The target is a DUF4367 domain-containing protein from Bacillales.

Target sequence: MSDLNGNENDQLEIFFINKELPRNHYSILIQPIEYGLEFREEQIEQKNILEDGNESIYTTTVFLGFNLLVFEKDGWQYILSIDKRNSDIVTKEVLLQIANSIK

Starting nanobody, numbered sequentially rather than by an antibody scheme: QVQLQESGGGLVQAGGSLRLSCTTSGLDIIIQSVSWFRQAPGEEREFVGAILAGVGLTDYADSVKGRFTISRDNAKNTFYLQMNSLKTEDTAVYYCAARIRELRGGGEYEDYWGQGTQVTVSS

Predicted complex (target, then binder):
């Protein structure tokens, strides 16, 4: 929220786009939790507890072309995304491994 | 009160370009996503593309990938659909839809739709 009542603009818009594997595009998007995504129950495909105890949400139905793994840490929402055309390589399990590597 | 209004439609020759605007009105709102849909006469409404407003991730239908781009102007609470290399099959009424939460009163996210804007592509 940065409208009339505030000057808060803590959105972090710099994201890693992995070019090491051209068919293996994924991104890590980070934003303040107050502006974060909220999911309907039918959109939540699976919940997993990360190694640090934070809950993650896996969804394949928010976007037509992307699967998402979403979790919160220290007031920030992390959104890991993968183009569905590459989901046979960057699976949910790979996304969980990436999430667990973020300290 | 939250409202969406599309603008920028019109008549254009095939191969040309148009930019549609979807302007949100209302104070103290959070916009989660904006989607564009289109409906040709006699057809069902079809998804064109969408953007997650906070992080800027976009998604497009295959029929428009590479030709259409969605963007946002945060200063104006306005979202754009840039349509390039237009074809006669792009002729339709274009609608924007948004998932928006009003902060006053602790509201939940709701879906809002604009009234549509006509795009006509002539050969």
């Amino acid at each position: 929220m940065s409208d009339l009542n505030g000057n808060e603009n803590d959105q972090l818009e710099i994201f890693f786009i992995n070019k090491e594997l051209p068919r293996n595009h994924y991104s890590i998007l980070i934003q303040p939790i107050e502006y974060g995504l909220e999911f309907r129950e039918e959109q939540i495909e699976q919940k997993n507890i990360l190694e640090d105890g934070n809950e993650s949400i896996y969804t394949t139905t928010v976007f037509l072309g992307f699967n998402l793994l979403v979790f919160e840490k220290d007031g920030w929402q992390y959104i890991l995304s993968i183009d569905k055309r590459n989901s046979d390589i960057v699976t949910k399990e790979v996304l969980l491994q990436i999430a667990n590597s973020i300290k | 009160q939250v409202q969406l209004q599309e603008s920028g439609g019109g008549l254009v020759q095939a191969g040309g370009s148009l930019r549609l605007s979807c302007t949100t009105s209302g104070l103290d709102i959070i916009i989660q996503s904006v989607s564009w849909f289109r409906q040709a006469p006699g057809e069902e409404r079809e998804f064109v593309g969408a953007i997650l407003a906070g992080v800027g991730l976009t998604d497009y239908a295959d029929s428009v990938k590479g030709r259409f781009t969605i963007s946002r102007d945060n200063a104006k609470n306005t979202f754009y659909l840039q349509m390039n290399s237009l074809k006669t099959e792009d002729t339709a009424v274009y609608y924007c839809a948004a998932r928006i939460r009003e902060l006053r009163g602790g509201g939940e996210y709701e879906d809002y739709w604009g009234q549509g804007t006509q795009v006509t592509v002539s050969s």

Every structure and binding outcome here is a prediction from a computed model, not a measurement.

Would a binder with D28L and L52R be predicted to bind less well than the starting design? Yes, less well. CDR1 trades a negative charge for a hydrophobic side chain, while CDR2 trades a hydrophobic side chain for a positive charge. Neither binder can be placed reliably on the target, so contacts cannot explain the difference. The starting design remains the incumbent, the best so far and the basis for the next variant.

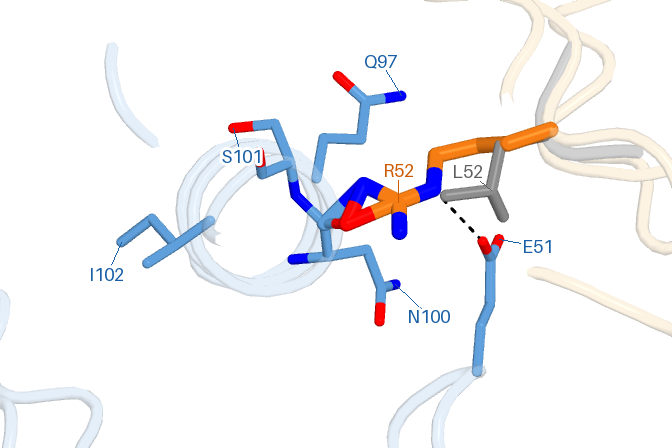
L52R near target Q97, N100 and S101, with the old side chain in gray overlaid on the new pose, the new one in orange and target residues in blue. These views use one predicted model apiece and draw its polar contacts as dashes; only those that persist from model to model count as bonds in the text.

A replacement should be at least as good as the incumbent, so does the Q32D and D59V variant clear that bar? No, it is predicted to fall short. It adds a carboxylate to CDR1 and removes one from CDR2, and its position on the target is still uncertain.

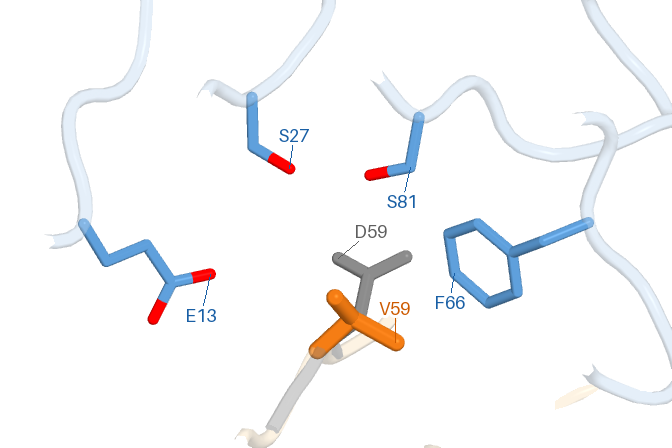
D59V with target E13, F66 and S81, the old binder overlaid on the new pose.

If you tried L27F, Y109H and D111A, what would you anticipate for binding? The prediction is a decline. CDR1 gains an aromatic ring, while CDR3 gets a smaller ring and loses an acid. No dependable binding mode emerges to show which change matters.

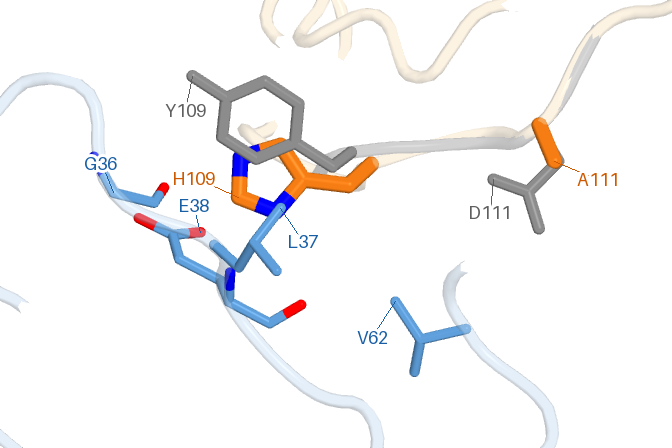
Y109H and D111A with target G36, L37 and E38, the old binder overlaid on the new pose.

Is the I30T and R99K variant expected to bind more weakly than the incumbent? Yes, it is. Threonine makes a branched CDR1 side chain smaller and more polar, and lysine keeps the CDR3 charge with fewer hydrogen-bond donors. The modelled complex is too uncertain to supply a reason.

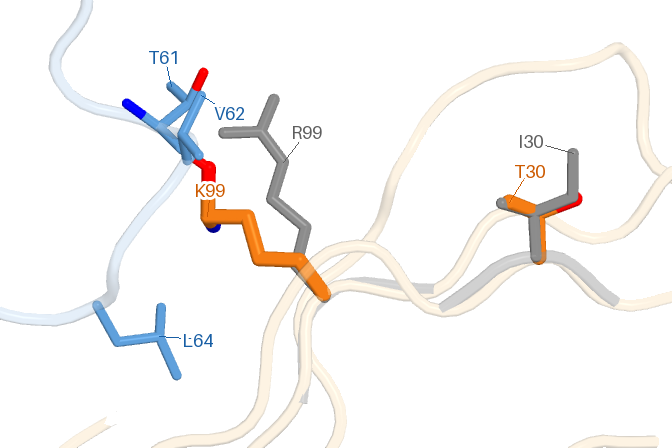
R99K and I30T with target T61, V62 and L64, the old binder overlaid on the new pose.

Does a variant with R101L, Y109G and D111F at least match the incumbent? No, its predicted binding is weaker. Two charged CDR3 residues become hydrophobic and a tyrosine gives way to flexible glycine, without settling the binder at any particular site.

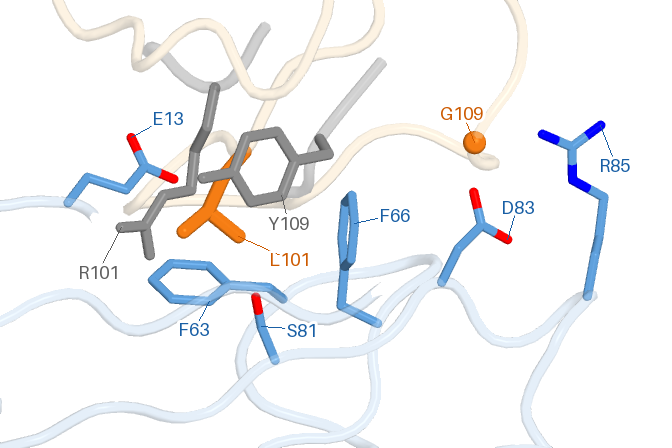
Y109G and R101L with target E13, F63 and F66, the old binder overlaid on the new pose.

What would you expect from R99T with D111G? A drop in computed binding. These substitutions strip one charge of each sign from CDR3 and shorten both side chains. Again there are no trustworthy contacts to interpret.

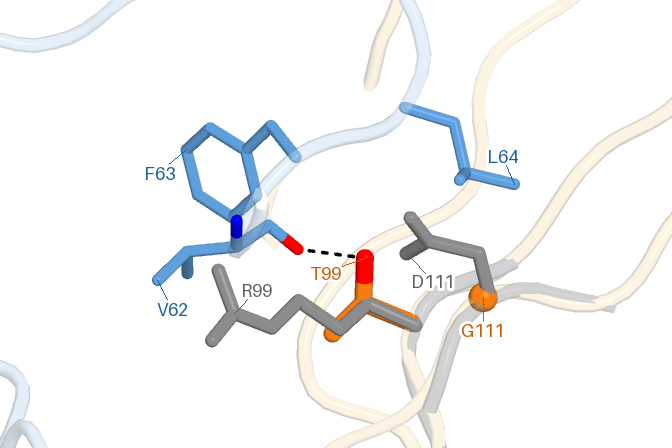
R99T and D111G with target V62, F63 and L64, the old binder overlaid on the new pose.

Would I30S, L52G and G54R together weaken predicted binding? Yes, they would. The binder gives up two sizeable hydrophobic side chains and gains an arginine in CDR2. With three changes and an unresolved placement, no single one can take the blame.

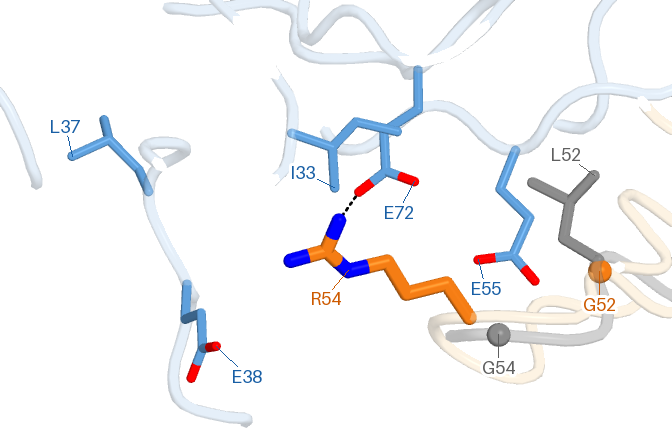
G54R and L52G with target I33, L37 and E38, the old binder overlaid on the new pose.

Is the L52I and V55A variant as good as the incumbent or better? No, it is modelled as worse. Both CDR2 positions stay nonpolar, one with different branching and the other with less bulk. Where the binder sits remains unclear, and the starting design stays in place.

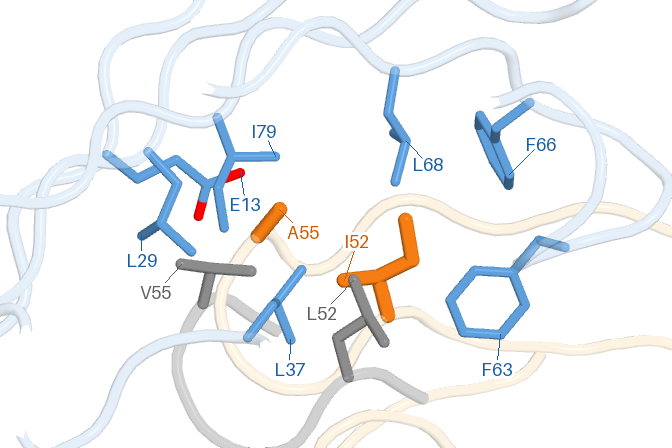
V55A and L52I with target L29, L37, F63 and F66.

How would you expect binding to respond to G54R with R101K? With a predicted improvement. Where the starting design has no reliable placement, this variant has a well-defined one. In CDR2, the new R54 lies against target Y35, and in CDR3, K101 forms a salt bridge with target E38.

Both contacts make chemical sense: arginine offers an aromatic ring a broad surface that glycine lacks, and lysine complements a glutamate. But position 101 is positive either way, and G54R also appears in an earlier losing variant, so neither can be credited alone. Both carry forward in the new incumbent.

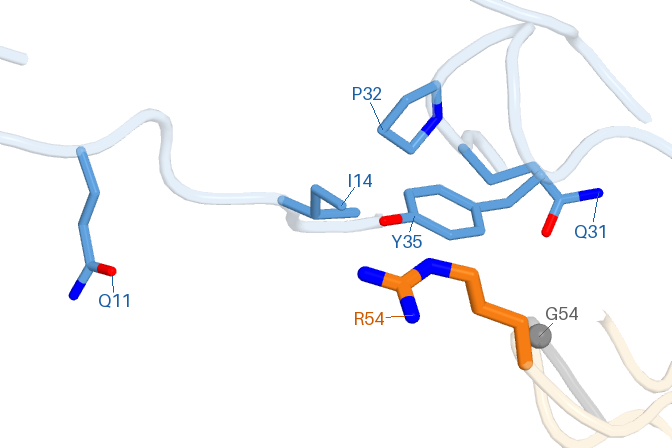
G54R with target Q11, Q31, P32 and Y35.

Would adding I51M, R99Y and D111W leave predicted binding below this incumbent's? Yes, it would. In the incumbent, I51 only grazes target F63, but R99 hydrogen-bonds to the backbone of target E38, and D111 forms a salt bridge with target R40. Binder R99 also rests against that same arginine, an awkward meeting of like charges. The variant has no reliable placement, and losing the salt bridge while fitting in two bulky rings may outweigh any relief from repulsion.

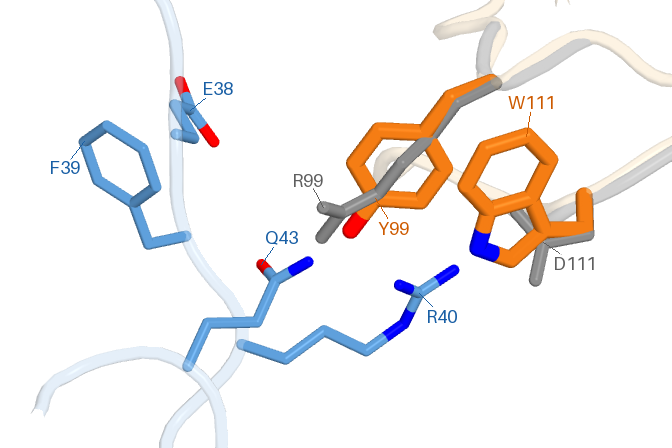
R99Y and D111W overlaid on the earlier pose, with target E38, R40 and Q43.

Does the V55F and Y109F variant meet the incumbent's standard? Yes, it roughly matches it in predicted binding. Binder V55 touches target L29 and Q31, and the larger F55 reaches Q11 and I30 as well. Binder R54 gains a salt bridge with target D10, while position 109 rests on target E38 with or without its hydroxyl. The added contacts bring no clear gain, for no evident reason, and the incumbent stays.

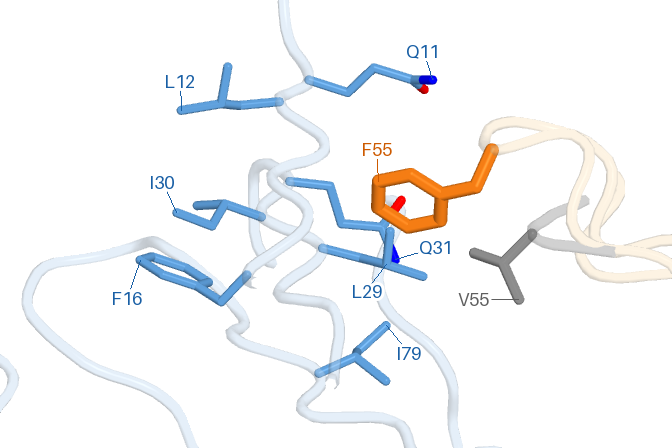
V55F with target Q11, L29, I30 and Q31.

What would you anticipate from V55L with D59M? A large decline in predicted binding. The incumbent's D59 nestles against target F63, L64 and F66 and hydrogen-bonds to the backbone of L64 and G65. Methionine might seem to suit such hydrophobic neighbours, but it cannot reproduce a carboxylate's hold on backbone NH groups. That may be why the variant loses its defined placement, although V55L also alters a side chain touching target L29 and Q31.

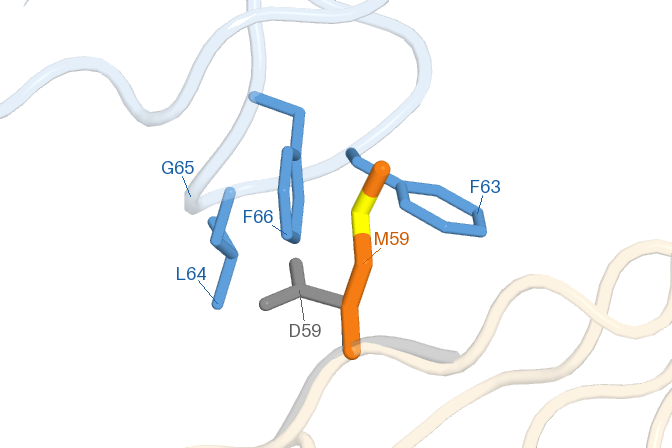
D59M overlaid on the earlier pose, with target F63, L64, G65 and F66.

Should we expect weaker binding from R54G, V55I and R99Y? Yes, that is the prediction. Returning to glycine removes the side chain that lies on target Y35, isoleucine adds bulk beside target L29 and Q31, and tyrosine replaces the arginine bonded to the backbone of target E38. Any of these could contribute, and the variant's modelled position is too uncertain to separate them.

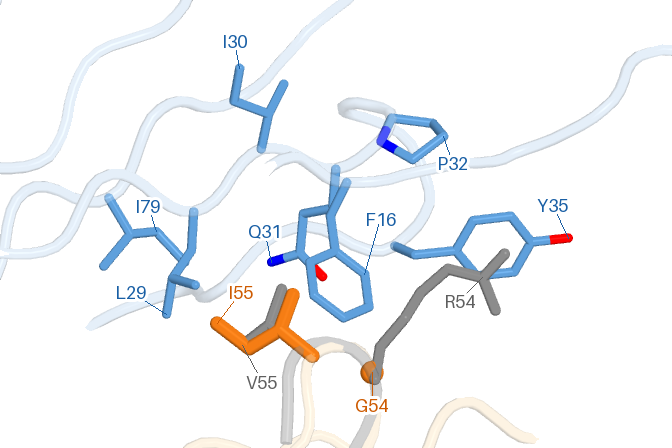
V55I and R54G overlaid on the earlier pose, with target L29, Q31 and Y35.

Can the L52A and R99T variant hold its own against the incumbent? No, it is predicted to fall far short. Binder L52 spans target L37 and F63, a hydrophobic pair that alanine is probably too small to cover. Threonine at 99 may likewise be too short to reach the backbone of target E38. These are inferences from the incumbent, since the variant finds no convincing fit.

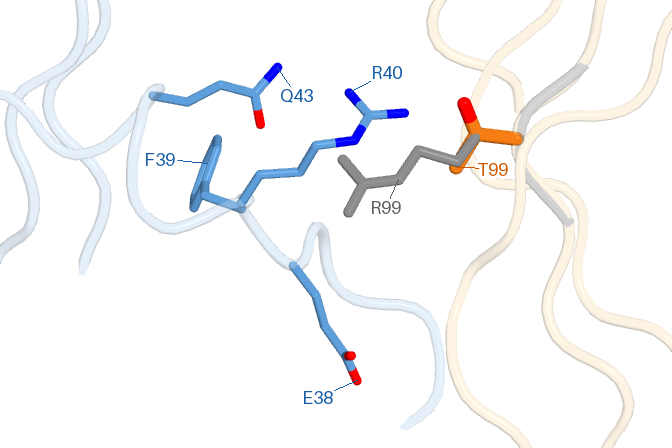
R99T overlaid on the earlier pose, with target E38, F39 and R40.

If you made Q32L and T58L, where would you expect binding to go? Steeply down, according to the prediction. Binder Q32 lies against target L37 and hydrogen-bonds to the backbone of E38, whereas binder T58 just brushes target F63 and F66. A leucine side chain cannot hydrogen-bond, which makes Q32L the likelier culprit. Still, neither substitution is tested alone, and the variant cannot be positioned with confidence.

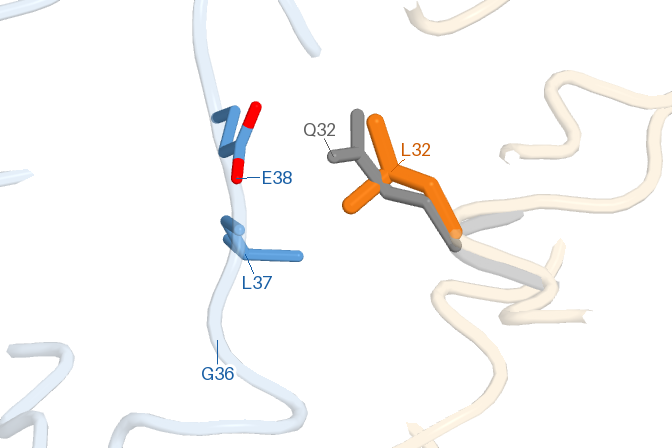
Q32L overlaid on the earlier pose, with target G36, L37 and E38.

Would the S33I, V55F and Y109F variant be predicted to bind less well than the incumbent? No, it is predicted to bind far better. In CDR1, S33 makes no consistent contact, but I33 presses against target L37. Binder F55 again covers target Q11, L29, I30 and Q31, and F109 now touches target R40 as well as E38. Elsewhere, binder Q32 gains a hydrogen bond to the backbone of target G36 and packing against E38, and binder R54 pairs with target D10.

The two phenylalanines without S33I make essentially no difference, so S33I is the deciding change in this background. It plausibly completes the hydrophobic cover over target L37 and steadies the neighbouring Q32. Whether it would do as much without the phenylalanines is untested. All three substitutions enter the new incumbent.

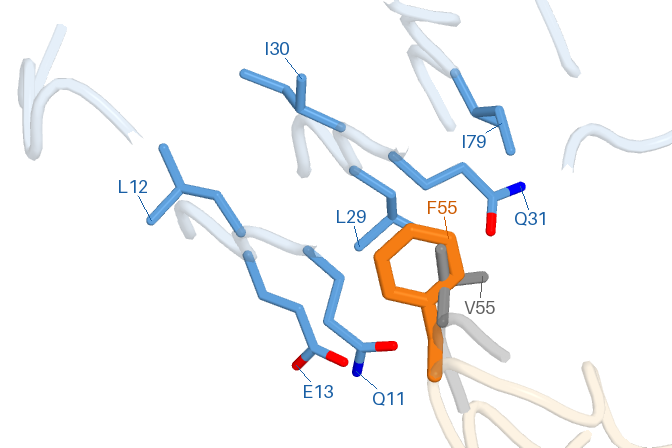
V55F with target Q11, E13, L29, I30 and Q31.

Does adding G56S and R99Q give a binder at least as good as this incumbent? Yes, and it surpasses it in predicted binding. Binder G56 has no lasting contact, while S56 hydrogen-bonds to target E13 through both backbone and side chain. Binder Q99 keeps the bond to the backbone of target E38 and gives up one to Q43, but it now hydrogen-bonds to target R40 instead of holding a positive charge beside it.

Nearby, binder L57 gains packing against target L29, and K101 against target E38. Binder Q32 and K101 lose their bonds to the target backbone at E38 and E34, respectively. Glutamine may suit position 99 because it is neutral, polar and flexible, with more reach than threonine and less bulk than tyrosine, but its share cannot be separated from that of G56S. Both substitutions are kept.

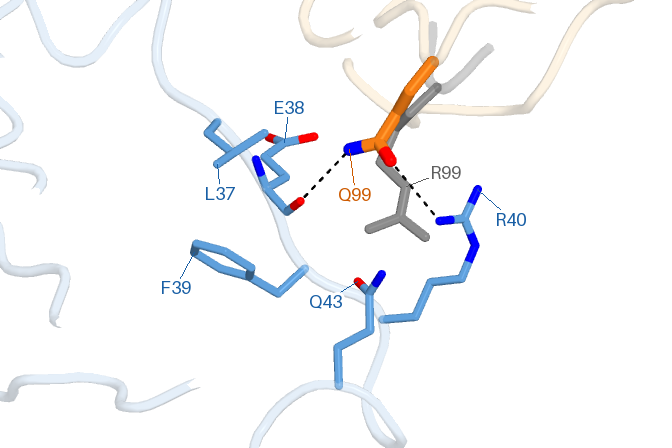
R99Q with target E38, F39, R40 and Q43.

That variant is the best overall. It carries S33I, G54R, V55F, G56S, R99Q, R101K and Y109F, has a confidently modelled interface, and is predicted to bind far better than the starting design.

Final sequence: QVQLQESGGGLVQAGGSLRLSCTTSGLDIIIQIVSWFRQAPGEEREFVGAILARFSLTDYADSVKGRFTISRDNAKNTFYLQMNSLKTEDTAVYYCAAQIKELRGGGEFEDYWGQGTQVTVSS

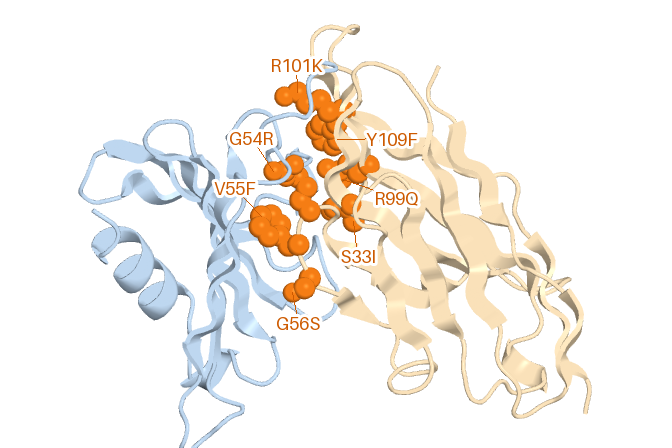
The whole final complex, with the target in pale blue, the binder in pale orange and side chains that differ from the start as orange spheres.

So what does this target want from a binder? The predictions favor hydrophobic cover for its exposed nonpolar residues. Binder I33 and L52 meet target L37, while F47, A50, L52 and L57 share the patch formed by target F63, L64 and F66. The evidence is clearest for isoleucine at 33, alongside an aromatic F55 over target L29 to Q31 and F109 along target E38 to R40.

Around that packing, they favor complementary charges: binder R54 for target D10, K101 for target E38 and D111 for target R40. They also favor polar side chains that reach the target's backbone, as Q32 does at target G36, D59 at target L64 and G65, and neutral Q99 at target E38. A small polar residue at binder position 56 adds hydrogen bonds to target E13.

The changes to avoid are less certain, because each comes from a variant with several substitutions. The largest predicted losses accompany hydrophobic replacements for binder Q32 or D59, or the shortening of both 52 and 99, and bulky aromatics at 99 and 111 also fare poorly. Overall, the predictions favor adding hydrophobic bulk where a small side chain leaves nonpolar target surface uncovered, while keeping polar the residues that hold the target's backbone.